The target is an HD domain-containing protein from Candidatus Aerophobetes bacterium Ae_b3b.

Target sequence: MELDQVEKKLKKKVKEIFLKTVPRYYDHTLKVVANMKRIAKEIDDPEDKTILLLAAYLHDIGYSVPYRGDYVDNISHQALKIKLHSDVGAKVTEEVLETMGIEPEVVRKVSYLVSVHHREHIEDRHLKMLLQADKV

Starting minibinder sequence: SPERAVRRLRGLKDIIVDIARAGGGPPALIDEFERGFQRALRDYRAAVAAGDRTLDDVIDAFEDSLISVALSFAEALRRAQ

This is the structural model for those sequences.
């Protein structure tokens, strides 16, 4: 599946997920994706471009995991996600990308990036580019 | 960068405020939650400036503070019901 077709399918899926749960994160996601596309213009490797684009779309997907209860329960749930959203997001990422038929090594790399996307000390070229895209 | 954590945690604070407003939470309690966030942010910036801890440790402490403030807010909202 070509990257443009993968992106189209993923964007639709991520839009559906965020708009039903935490719509504010879809707007943020689009800004990060736009930044990532600018950064990725200087990248020649198509696999690197794919990994970075998918990570940009999915990095905050863990905030979409549903809660049960009233609005006060929702607040408690969001508070606990402050530490947990990246690990939960990595699991959602694996499920989404596997369903789309993405190659397992790409799925593992994107899932890893999602799991660590808030860590400032990790030396990983892809993570540094994701954090750069997430600044704006 | 230290400012990335600020943007992330402010975004989460804004989500919690949105939930509370949509749920009819008393404005005075929402204001107290916002002040709690500002105290956590002030403490975070002071810790970054002090430079005697790793950035990840300082971010973890900021996250812990915001979690504590948000859970106290939820408890106060429950009692006001």
């Amino acid at each position: 599946m070509e990257l443009d077709q993968v992106e189209k399918k993923l964007k639709k899926k991520v839009k559906e997920i965020f708009l039903k749960t935490v719509p504010r994160y879809y707007d943020h996601t689009l800004k990060v994706v736009a930044n990532m596309k600018r950064i990725a213009k200087e990248i020649d490797d198509p696999e690197d471009k794919t990994i970075l684009l998918l990570a940009a779309y999915l990095h905050d997907i863990g905030y979409s995991v549903p809660y049960r209860g009233d609005y006060v329960d929702n607040i408690s749930h969001q508070a606990l996600k402050i530490k947990l959203h990246s690990d939960v997001g990595a699991k959602v990422t694996e499920e989404v990308l596997e369903t789309m038929g993405i190659e397992p090594e790409v799925v593992r790399k994107v899932s890893y990036l999602v799991s660590v996307h808030h860590r400032e000390h990790i030396e990983d070229r892809h993570l540094k580019m994701l954090l750069q895209a997430d600044k704006v | 960068s230290p400012e990335r954590a600020v943007r992330r945690l402010r975004g989460l604070k804004d989500i919690i405020v949105d939930i509370a407003r949509a749920g009819g939470g008393p404005p005075a309690l929402i204001d107290e939650f916002e002040r709690g966030f500002q105290r956590a942010l002030r403490d975070y910036r002071a810790a970054v400036a002090a430079g005697d801890r790793t950035l990840d440790d300082v971010i973890d402490a900021f996250e812990d503070s915001l979690i504590s403030v948000a859970l106290s807010f939820a408890e106060a909202l429950r009692r006001a019901q």

All structures and binding effects here are predicted, not measured, and may be mistaken.

The first trial is Leu12Val, in the binder's first helix, and predicted affinity turns out about the same. Valine keeps leucine's contacts with the target's Tyr63 and Ile82, while binder Leu9 also settles against Ile82. Leucine's extra length seems unnecessary. The starting design remains the baseline, the best design so far, on which each replacement is made.

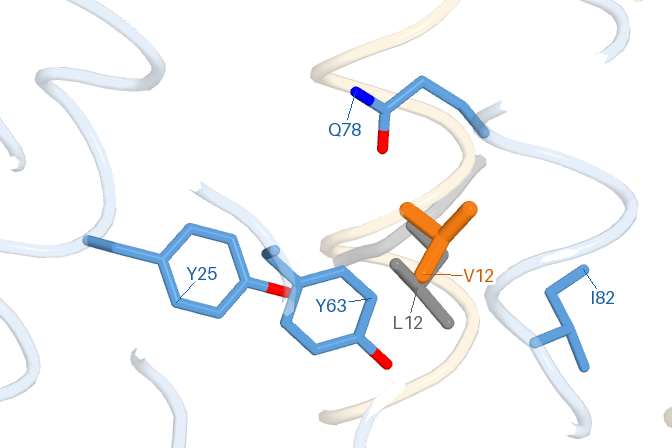
Leu12Val, with the old side chain gray, the new one orange, and target Tyr25, Tyr63, Gln78 and Ile82 blue. Here and below, any dashes link polar atoms that lie close in one sampled model; a bond that most other predictions lack is treated as absent in the text.

In silico, the affinity of Arg78His, in the binder's third helix, is on par with the baseline. Arginine forms salt bridges with the target's Asp70 and Asp73 and rests against Val72, whereas histidine only grazes Val72. These bridges apparently add little, as is common for charge pairs exposed to water. Arg78 stays.

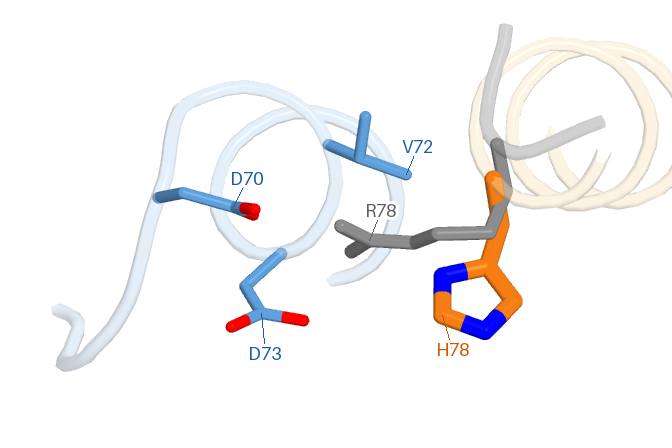
Arg78His beside target Asp70, Val72 and Asp73.

Next comes Asp56Asn in the third helix, and modelled binding is essentially unchanged. Asparagine preserves the hydrogen bond to the backbone of target Glu120 and leans against that residue, but gives up aspartate's hydrogen bond and packing with His121. A negative charge seems dispensable here, though the baseline keeps Asp56.

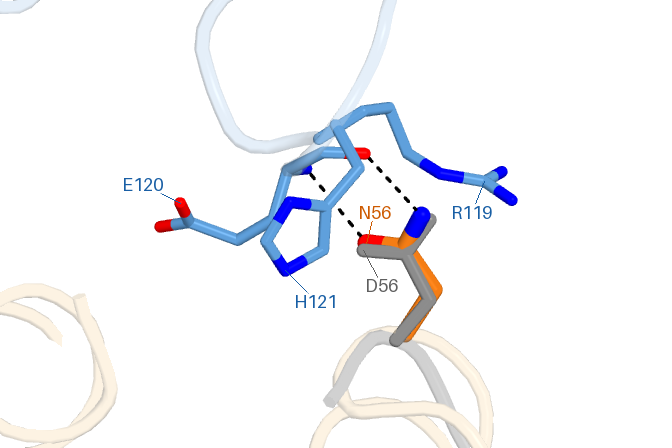
Asp56Asn with target Arg119, Glu120 and His121.

Once Gly11Arg is in the first helix, predicted affinity is higher. Glycine, having no side chain, hardly reaches the target's Arg24. Arginine lies against target Tyr25 and His28 and hydrogen-bonds to His28 and the backbone of Val136. Filling this space probably outweighs the losses: binder Arg7's hydrogen bond to the target's Lys135 backbone, and the contacts of binder Ile15 and Ile16 with target Gln78. This variant becomes the baseline.

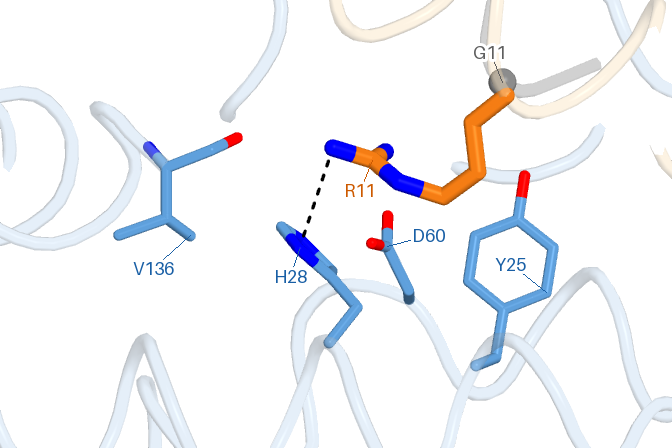
Gly11Arg with target Tyr25, His28 and Val136.

The Arg8Lys variant is computed to bind much like the baseline. In the first helix, arginine only brushes the target's Tyr63, Ile82 and His85, and lysine is similarly loose near Tyr63, His85 and His118. Exchanging positive side chains at such a marginal contact seems to matter little, and Arg8 is retained.

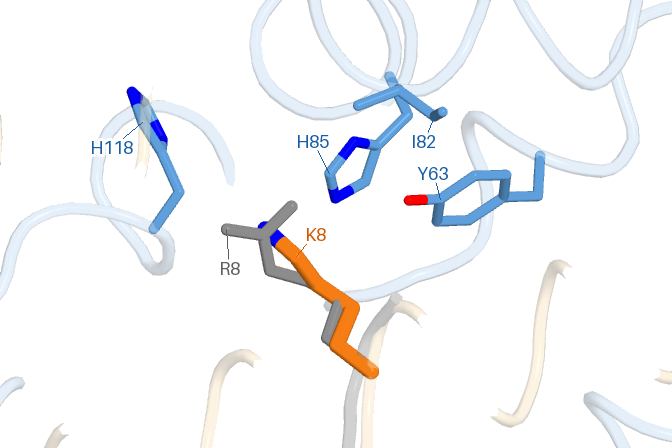
Arg8Lys near target Tyr63, Ile82, His85 and His118.

With Arg11Phe, the binder is expected to bind about as tightly. The ring loses arginine's hydrogen bonds to target His28 and Val136, but still covers Tyr25 and His28 and adds contact with Arg24. This suggests that broader packing can stand in for the polar bonds. The baseline keeps Arg11.

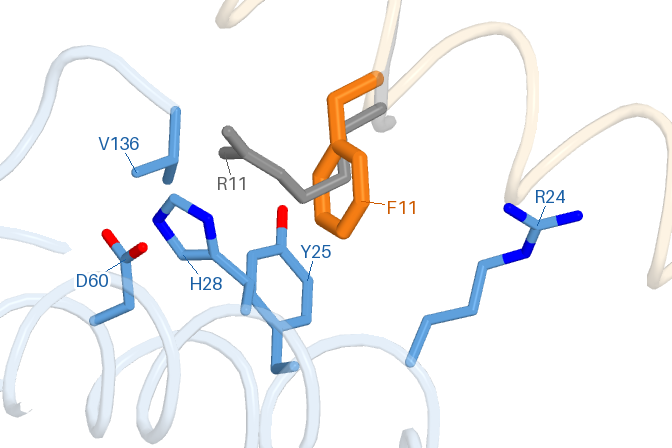
Arg11Phe among target Arg24, Tyr25, His28 and Val136.

Predicted affinity following Arg11Tyr turns out lower. Tyrosine also meets the target's Tyr25 and His28, but has neither arginine's hydrogen bonds nor phenylalanine's contact with Arg24. Its hydroxyl may also be poorly accommodated, so similar rings need not be interchangeable. The replacement is dropped.

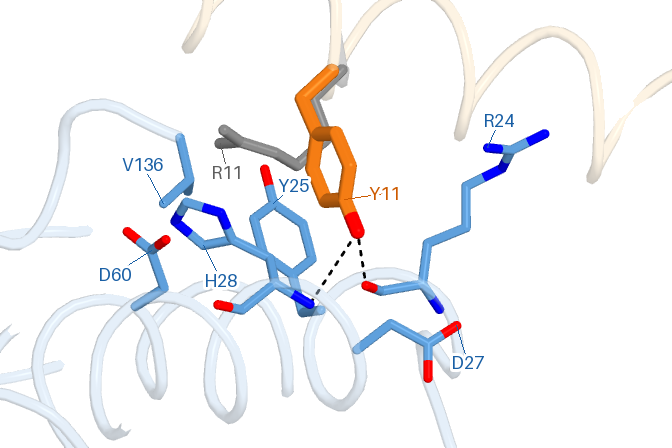
Arg11Tyr with target Arg24, Tyr25, Asp27, His28 and Val136.

In silico, the Leu12Tyr variant's affinity declines relative to the baseline. Tyrosine keeps leucine's contacts with target Tyr63 and Ile82 and extends to Gln78 and Ala79, hydrogen-bonding to their backbones. Meanwhile, binder Arg4 shifts its hydrogen bond from the backbone of target His117 to that of Leu131. The bulky ring may be displacing the helix, a cost that added contacts need not repay. It is not adopted.

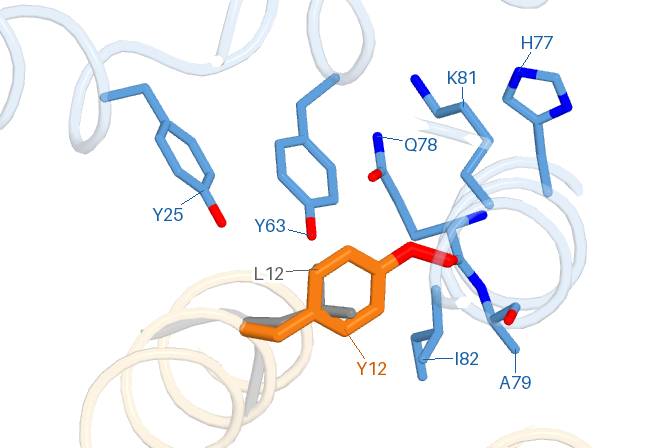
Leu12Tyr with target Tyr63, Gln78, Ala79 and Ile82.

Next comes Leu12Ala, and modelled binding improves on the baseline. Alanine lets go of target Tyr63 and touches only Ile82, but binder Ile15 regains target Gln78 and binder Leu71 meets target Ala79. A very small side chain with a strong preference for helices plausibly lets the surrounding surfaces fit together better. Ala12 joins Arg11 in the baseline.

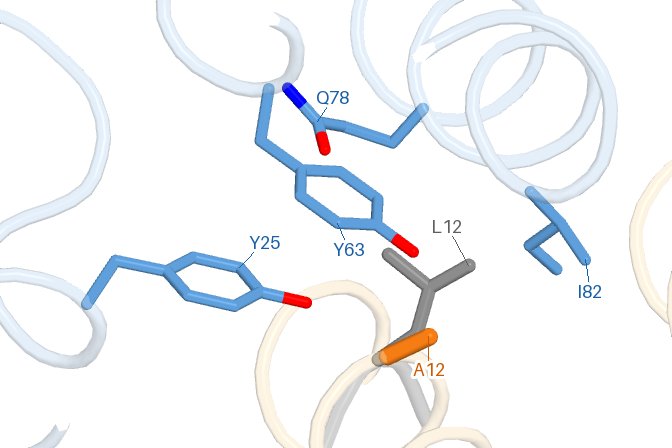
Leu12Ala beside target Tyr25, Tyr63, Gln78 and Ile82.

Once Leu55Gln is in the third helix, computed affinity is about the same. Leucine rests against the target's Glu120, while glutamine finds no lasting contact with the target. That packing therefore appears to contribute little. Leu55 stays.

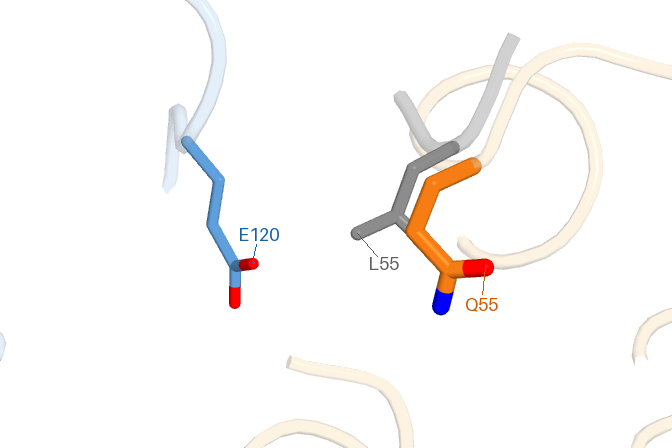
Leu55Gln near target Glu120.

The Glu63Asp variant is predicted to bind about as well as the baseline. The shorter acid, in the third helix, still touches target Ile82 and Lys83 but loses the salt bridge to Lys83. Binder Asp60 and Asp64 also pair with that lysine, which may cushion the loss. Glu63 is retained.

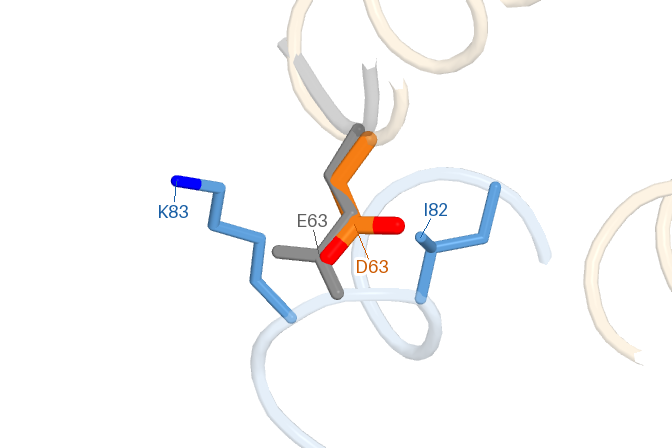
Glu63Asp with target Ile82 and Lys83.

With Ile15Asn in the first helix, the binder is expected to bind far more tightly. Isoleucine lies against the target's Arg24, Tyr25 and Gln78, whereas asparagine sits against Val22 and Tyr25 and hydrogen-bonds to Gln78. Binder Arg11 also gains contact with target Arg24, and binder Ile16 with Gln78. An amide can both donate and accept hydrogen bonds, so it probably suits the glutamine better than a branched hydrocarbon does. Asn15 enters the baseline.

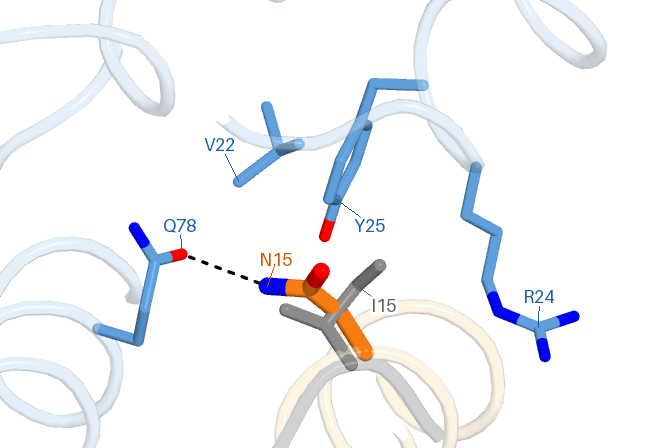
Ile15Asn among target Val22, Arg24, Tyr25 and Gln78.

Predicted affinity following Leu77Pro, late in the third helix, turns out much lower. Leucine's contact with target Val72 gives way to a faint touch on Tyr71, and binder Arg78 loses its salt bridge to target Asp70. Proline lacks the backbone hydrogen that helical bonding needs, so local distortion may compound the loss of hydrophobic packing. Leu77 stays.

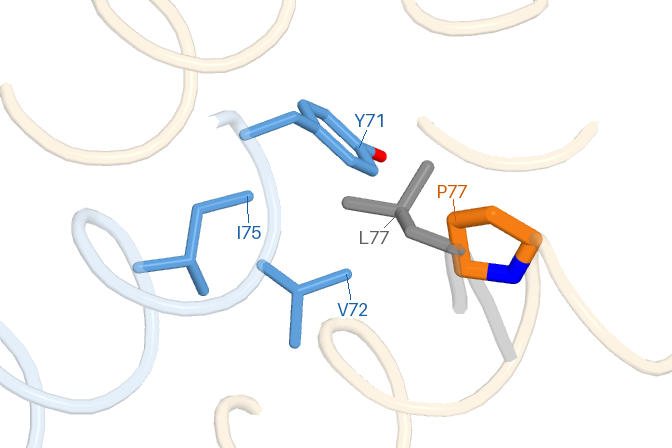
Leu77Pro near target Tyr71, Val72 and Ile75.

In silico, the Asp56Arg variant's affinity is level with the baseline. Arginine keeps the packing and hydrogen bond with target His121 but loses those with Glu120, and binder Arg4, Leu55 and Ile59 lose their interactions with Glu120 too. With acidic, neutral and basic side chains faring alike, this position seems permissive. Asp56 is kept.

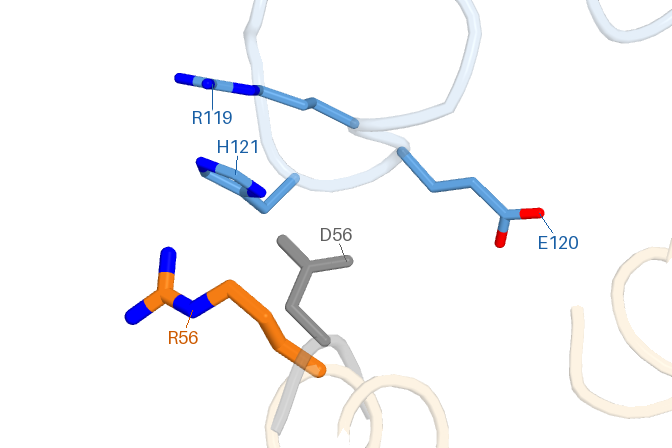
Asp56Arg beside target Arg119, Glu120 and His121.

Next comes Ala12Glu, and modelled binding deteriorates. Glutamate keeps the contact with target Ile82 and adds packing and a hydrogen bond with Tyr63. However, binder Arg4 loses its bonds to target His117 and Asp134, and binder Arg7 leaves target Val136. A longer, charged side chain beside a hydrophobic residue may be costly to bury and may unsettle the helix. The baseline retains Ala12.

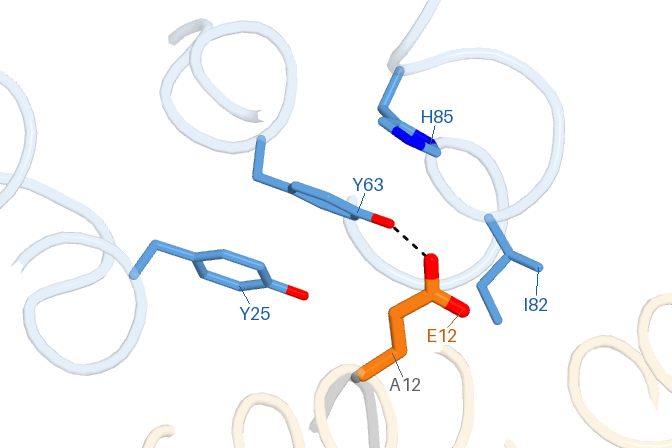
Ala12Glu with target Tyr25, Tyr63, Ile82 and His85.

Once Leu77Arg is in the sequence, computed affinity is lower. Arginine lies against target Ile75 instead of Val72, and other contacts rearrange, with binder Ile19 leaving target Tyr71 and binder Leu71 leaving target Ala79. Arginine suits helices well, so this result, alongside proline's, suggests that leucine's hydrophobic fit with Val72 matters in itself. The replacement is dropped.

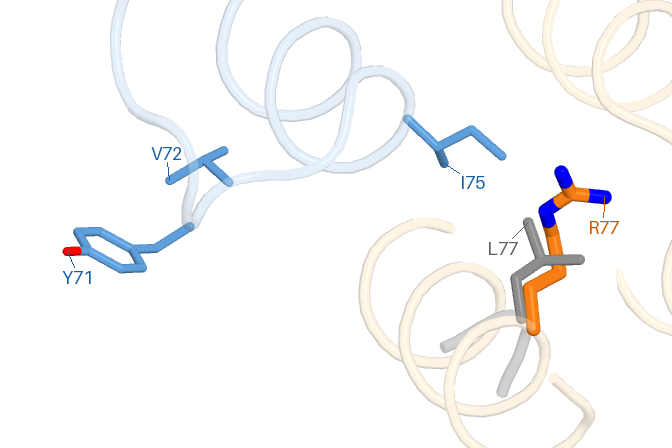
Leu77Arg with target Tyr71, Val72 and Ile75.

The Glu63Arg variant is predicted to bind much like the baseline. Arginine still touches target Ile82 and Lys83, but brings its positive charge near Arg119, and Lys83 loses its salt bridges to binder positions 60, 63 and 64. These changes look unfavorable, and the contacts do not explain why they are tolerated. Glu63 stays.

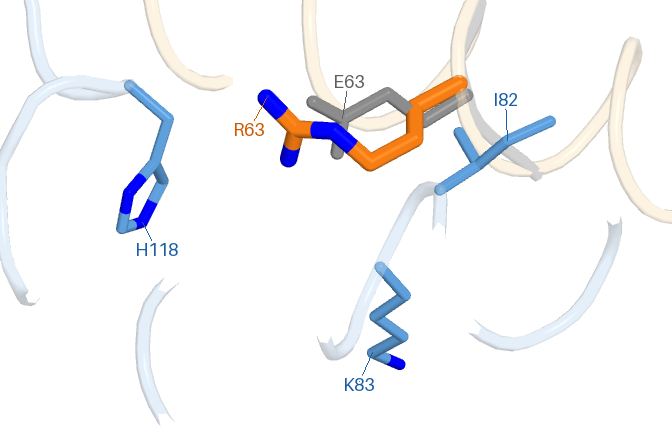
Glu63Arg beside target Ile82, Lys83 and His118.

The best design overall carries Gly11Arg, Leu12Ala and Ile15Asn. It is predicted to bind far better than the starting design, and its interface is modelled with confidence.

Final sequence: SPERAVRRLRRAKDNIVDIARAGGGPPALIDEFERGFQRALRDYRAAVAAGDRTLDDVIDAFEDSLISVALSFAEALRRAQ

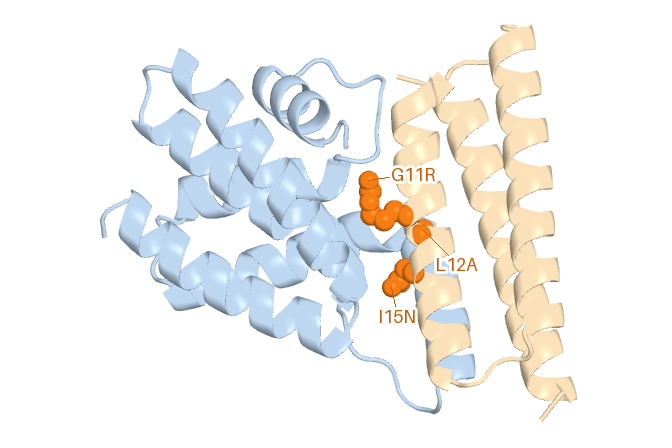
The whole final complex, with the target pale blue, the binder pale orange, and the side chains of binder Arg11, Ala12 and Asn15 as orange spheres.

Against this target, the predictions favor a closely fitted first helix. Binder position 11 does best with arginine, which reaches target Tyr25 and His28 and forms hydrogen bonds, or with phenylalanine, which offers packing instead. Position 12 favors a small alanine against target Ile82, and position 15 an asparagine that can hydrogen-bond to target Gln78. In the third helix, position 77 favors a hydrophobic leucine against target Val72.

The predictions disfavor tyrosine at 11, tyrosine or glutamate at 12, and proline or arginine at 77, while the replacements tried at 8, 55, 56, 63 and 78 make little difference. Binder Ile16, Ile19, Leu66, Ile67, Leu71 and Phe73 cover the target surface around Ile75, Ala79 and Ile82, although no trial tests them directly. Overall, the predictions appear to favor side chains that fit their space and let their neighbors settle over those that merely add contacts of their own.